# Reading the interface of a minibinder and a histidine phosphatase family protein

The target was a histidine phosphatase family protein.

Target sequence: MSDGASTAAGPVRTTVHVLRHGEVHNPAKVLYGRLPGYHLSERGRAQAAAAAEWLAGHDVVYIVASPLERAQETAAPIAESHALSIDTDDDLIESWNTFEGQKVAPGDGALRDPRNWPRLRDPRKPSWGEPYDEVAARMTAALHRARLKAAGHEAVCVSHQLPVETLRRAMTGRKLAHLPLPHSRLCNLASITSFTFDDDRLIRWGYTEPWGI

Starting binder sequence: LRDPRVEIHPNDATGITEVLVHLKGSPDDLRELIDIWRALDADPGIRKDLVASWFEFDADAEIQTIVLHLRN

Computed backbone of the complex, before any changes:
Amino acid sequence: MSDGASTAAGPVRTTVHVLRHGEVHNPAKVLYGRLPGYHLSERGRAQAAAAAEWLAGHDVVYIVASPLERAQETAAPIAESHALSIDTDDDLIESWNTFEGQKVAPGDGALRDPRNWPRLRDPRKPSWGEPYDEVAARMTAALHRARLKAAGHEAVCVSHQLPVETLRRAMTGRKLAHLPLPHSRLCNLASITSFTFDDDRLIRWGYTEPWGI
Amino acid sequence: LRDPRVEIHPNDATGITEVLVHLKGSPDDLRELIDIWRALDADPGIRKDLVASWFEFDADAEIQTIVLHLRN
């Protein structure tokens, strides 16, 4: 008589580390968004190296990054330390907005133009940028693609601040409309937000800033 | 965040002591968790030996954990 055990071997446990890229060289203080030609600063390269050092002892088997240069450059030292190539996933790209190319300055910025003020009425669906629920959907899809690629092991995704913050809030049941609030932000340069799954069920998430040590 | 529990696990083989600070709280306490984590990370007595620090939040539990790795 079988003992009636229905459980196979335990769930497949997978961790996906989601990084924000390192500091970008941007002396003109442009909202670079999805614009090409923005690369890591010297400090940004040091931040990427610190993230790679933190991940070096982790069982990383898959690395994927946003197509933008700064994300690819942030992934490079991690890929080198694990002897892996870097895949590209367009769903990890920065959020779009209508202010790309504008200077980030109080006197010259888009927020000083009163014609933009009506567009700020719904913080969940900004008329000036990518709706947060669309960012959440594509980032979640990319997260689970990486989870499946690294099943039983660990993956690294490299993305951008707003996408990563939106993903964290979506994964943890937080309201997306609160993303602009400073006290609710948790995504410093080259930070790592880690999601651990049993199969497809999130069981834990964590956060670190390897550069800060 | 309530009811702190501290576990200390020295490991002579690795030269690393793992310190776990378990705190009872909800997702609404995230800001306080971040403040506590940063205060531990910046403490001079801890910082001098700190190899790594992070926090974890169990999706199903009311327990949040700050992890410190300190050189022995």

Nothing here was measured: all structures and outcomes are computed predictions.

## Helices and strand facing the target's C-terminal segment

The first candidate changed R to W at position 47, in the binder's second helix, and gave a large predicted loss. R47 had formed a hydrogen bond to the backbone of target G212, whereas with W47 the binder could not be placed reliably. A rigid indole probably could not replace arginine's long, flexible reach to that backbone. The starting design remained the parent sequence, the best so far and the basis for the next comparison.

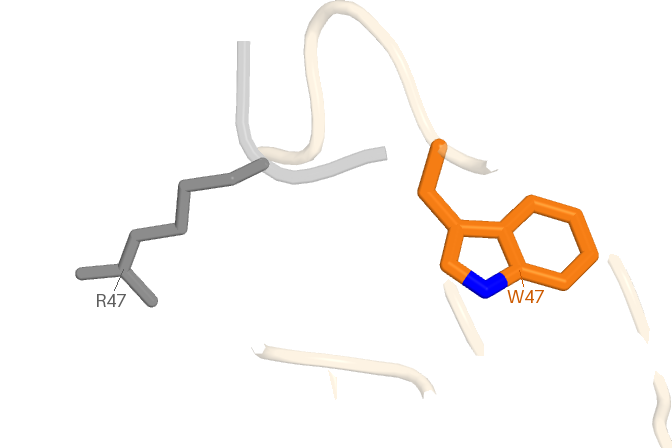
R to W at position 47, with the old binder laid onto the new pose, the old side chain gray and the new one orange; target residues, blue in close-ups, are too distant to be drawn here. Throughout, dashed lines are the polar contacts of just the one model drawn; the discussion ignores those that don't recur across predictions.

Changing E to D at position 56, in the binder's third strand, also brought a large predicted loss. E56 had rested against target R204, and the candidate had no dependable bound arrangement. Aspartate keeps the charge but is one methylene shorter and less suited to β-strands, so reach or strand preference may have mattered.

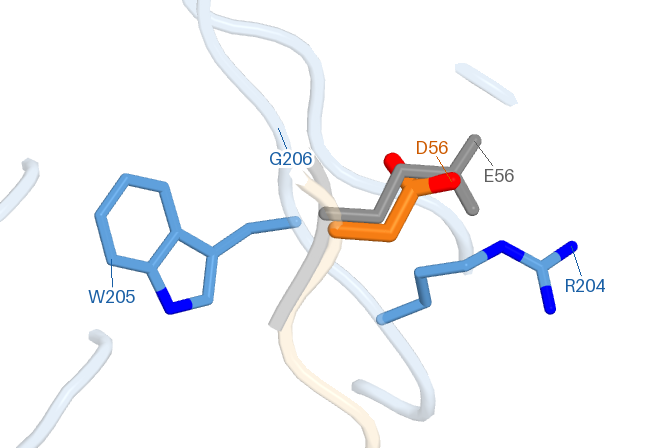
E to D at position 56, with target R204, W205 and G206.

W to Y at position 37, in the binder's first helix, produced a predicted loss. W37 had lain across target Y207, T208 and E209. With tyrosine the binding mode was uncertain, perhaps because the smaller ring covered too little of that stretch. The parent sequence stayed as it was.

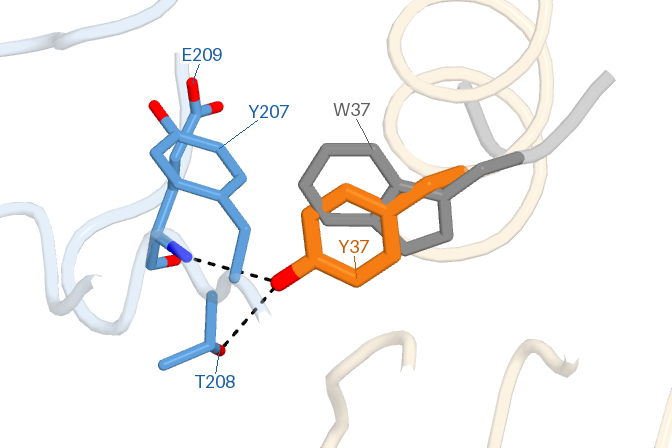
W to Y at position 37, with target Y207, T208 and E209.

In the same helix, R to D at position 31 yielded a predicted gain. R31 had leaned on target H183, while D31 made a salt bridge and a backbone hydrogen bond with target R185. Other binder residues joined in: I34 settled against R185, D35 formed a salt bridge with it, and R38 hydrogen-bonded to its backbone. Reversing the charge likely made this helix face more hospitable to the target's arginine. This candidate became the parent sequence.

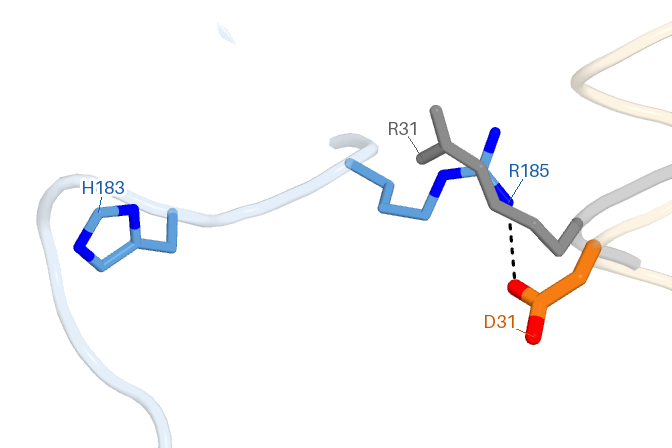
R to D at position 31, with target H183 and R185.

## The hydrophobic surface of the target strand

A predicted gain followed the change of A to I at position 59, in the loop after the binder's third strand. A59 had touched target I203 and shared a backbone hydrogen bond with it. I59 preserved both interactions and also reached target L202, suggesting that the larger, branched side chain buried more nonpolar surface. The change was carried forward.

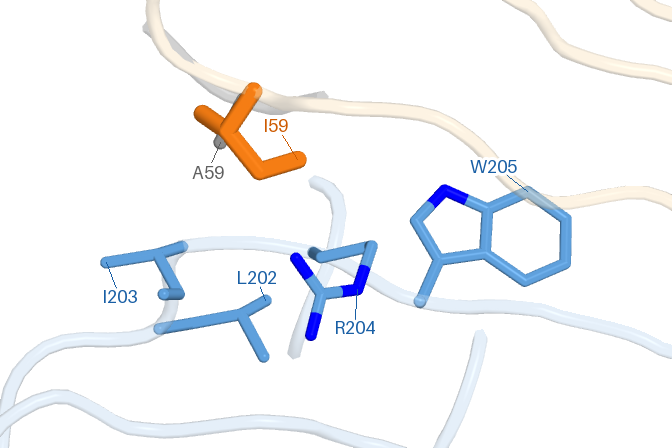
A to I at position 59, with target L202, I203, R204 and W205.

The next candidate changed Q to W at position 64, in the binder's fourth strand, for a large predicted gain. Glutamine had made no lasting contact with the target, but tryptophan lay against target W205, and binder E56 gained contact with target G206. Binder L30, F55 and F57 already bordered W205, so the added ring plausibly extended a hydrophobic cluster. W64 joined D31 and I59 in the parent sequence.

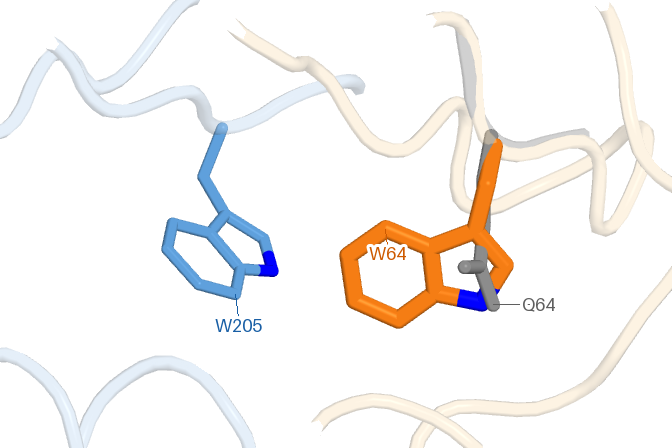
Q to W at position 64, with target W205.

## Side chains facing target R185 and W205

D to E at position 31 left the prediction about level. E31 made the same salt bridge and backbone hydrogen bond with target R185, so either acid appeared to suit this site. A new salt bridge between binder D28 and target R174 brought no evident benefit, and the parent sequence kept D31.

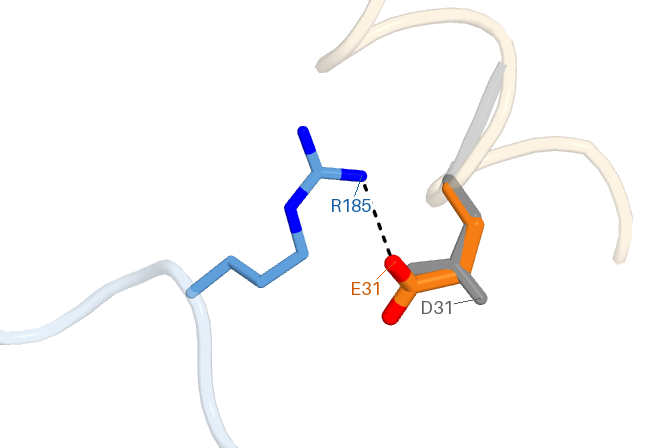
D to E at position 31, with target R185.

In the binder's third strand, F to Y at position 57 was predicted to be neutral. Both residues sat against target W205 and paired with its backbone. The shared aromatic ring seemed sufficient, with the hydroxyl adding little, and F57 stayed.

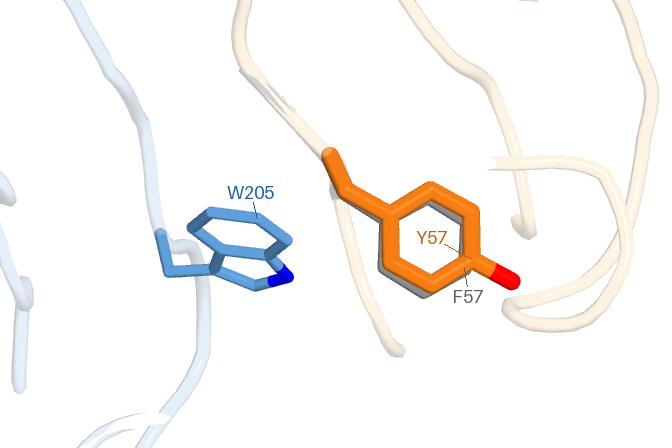
F to Y at position 57, with target W205.

## The strand's end and the binder loops

Changing D to N at position 58, at the end of the third strand, gave neither a predicted gain nor a loss. D58 had only grazed target I203 and R204, and N58 grazed I203 alone. The charge apparently mattered little at so marginal a contact, and D58 was retained.

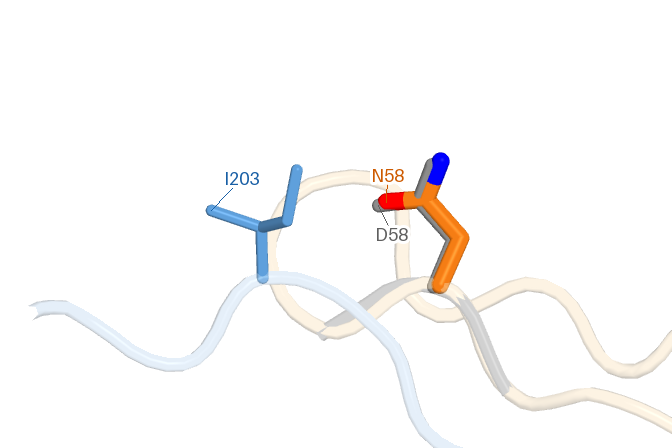
D to N at position 58, with target I203.

A to E at position 13, in a binder loop, made no appreciable predicted difference. Neither residue held a contact with the target, which probably explains why the added charge was tolerated. The change was not kept.

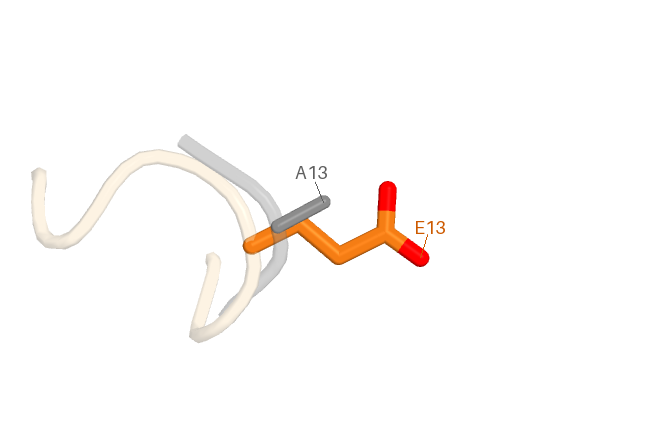
A to E at position 13, with no target residue near enough to be drawn.

With D to T at position 60, in the loop beside I59, the prediction again held steady. The salt bridge from D60 to target R201 gave way to glancing contact with R201 and I203. Binder I59 picked up target R204, while binder W37 lost target T208. These shifts may have offset one another, or the bridge may have been worth little. D60 remained in the parent sequence.

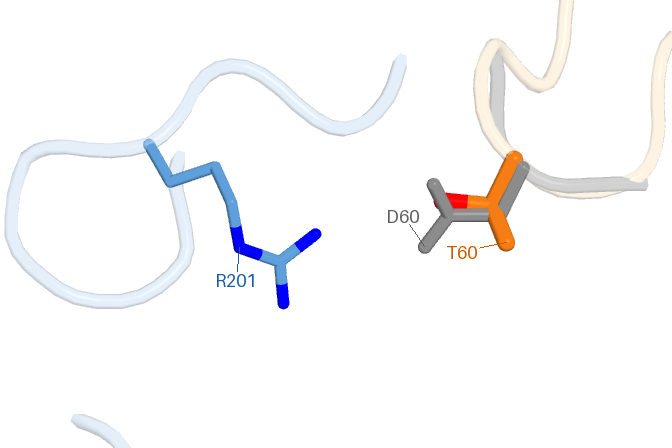
D to T at position 60, with target R201.

## Along the paired strands

S to T at position 53, in the binder's third strand, came out about even in the prediction. Both residues made a backbone hydrogen bond with target T208, and threonine's extra methyl group added no steady contact. S53 was left in place.

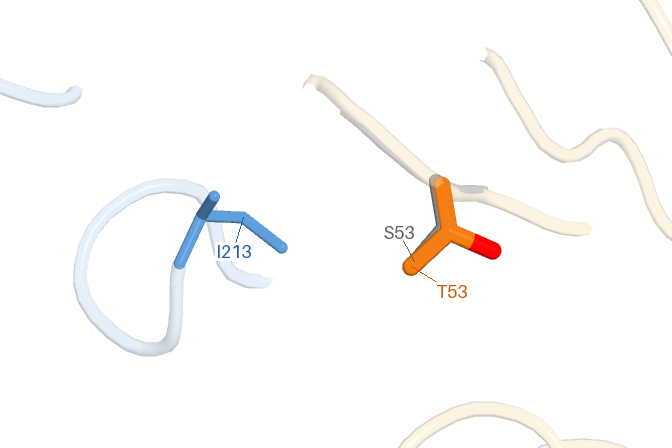
S to T at position 53, with target I213.

Further along the strand, F to L at position 55 led to a predicted loss. F55 had spanned target L186, W205 and Y207, whereas L55 retained only the packing and backbone pairing with Y207. Binder W37 also lost target E209, and binder E56 lost its salt bridge to target R204 and its contact with G206. Leucine, though hydrophobic, was probably too small to fill the site and support the surrounding contacts. The parent sequence kept F55.

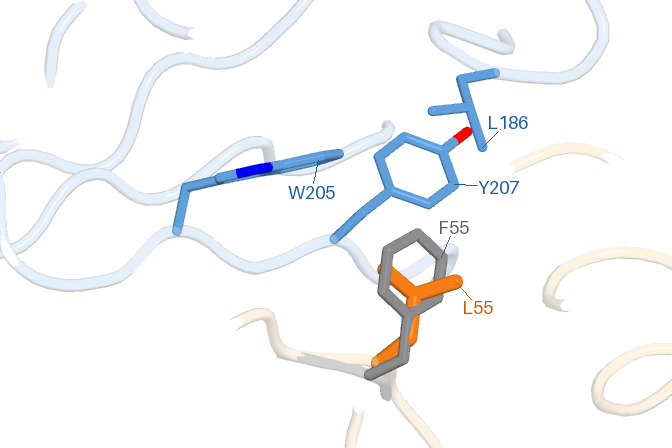
F to L at position 55, with target L186, W205 and Y207.

Changing D to T at position 58 had essentially no predicted effect. Like aspartate, threonine only brushed target I203 and R204. Together with the asparagine result, this suggested a position tolerant of small polar residues. The change was set aside.

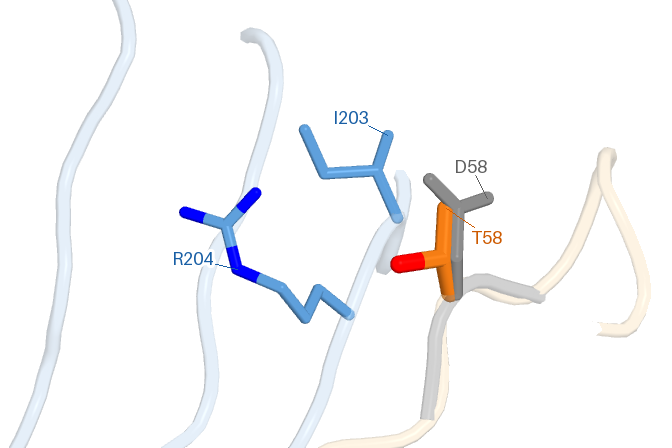
D to T at position 58, with target I203 and R204.

## The first helix beside target R185

D to W at position 35, in the binder's first helix, resulted in a predicted loss. D35 had formed a salt bridge with target R185, but W35 found no stable partner, and binder D31 lost its own bridge to R185. The acids may have held that arginine in place together, which an uncharged ring could not do. D35 was retained.

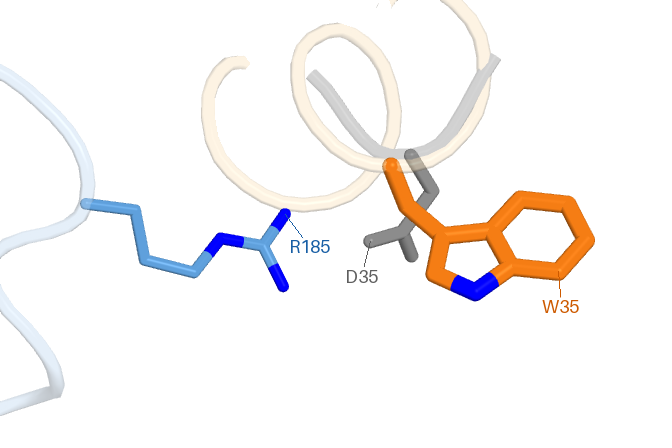
D to W at position 35, with target R185.

## The whole interface

The best design overall combined R to D at position 31, A to I at position 59 and Q to W at position 64. It showed a large predicted gain over the start, and its interface was modelled with confidence.

Final binder sequence: LRDPRVEIHPNDATGITEVLVHLKGSPDDLDELIDIWRALDADPGIRKDLVASWFEFDIDAEIWTIVLHLRN

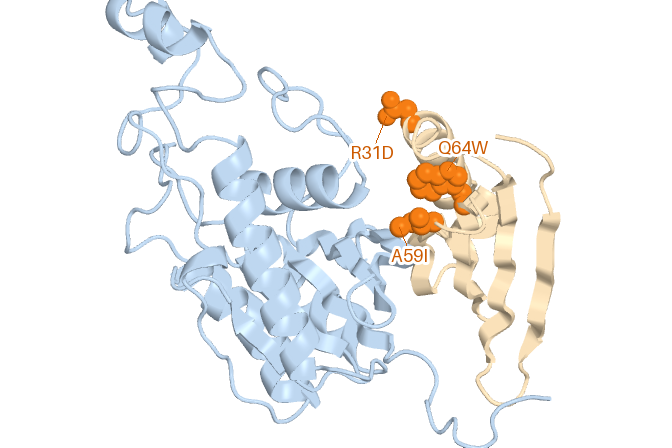
The whole final complex, with the target pale blue, the binder pale orange and the side chains that differ from the start as orange spheres.

The predictions favored a binder that paired its backbone with the target's C-terminal strand, through binder positions 55, 57 and 59, and covered the adjoining surface with large nonpolar side chains. Around target W205, that meant tryptophan at binder position 64, phenylalanine at 55, and either phenylalanine or tyrosine at 57. Isoleucine at 59 suited target L202 and I203, and tryptophan at 37 suited target Y207 to E209.

Among the binder's polar residues, the predictions favored an acid of either length at 31 and aspartate at 35, both facing target R185. They also favored glutamate at 56 beside target R204, and arginine at 47 reaching the backbone of target G212. Binder positions 13, 53, 58 and 60 accepted the changes tried without benefit.

The predictions argued against arginine at 31, smaller side chains at 37, 55 or 56, and tryptophan in place of the polar contacts at 35 or 47. Added bulk was favored where it met hydrophobic target surface and left the existing interactions intact.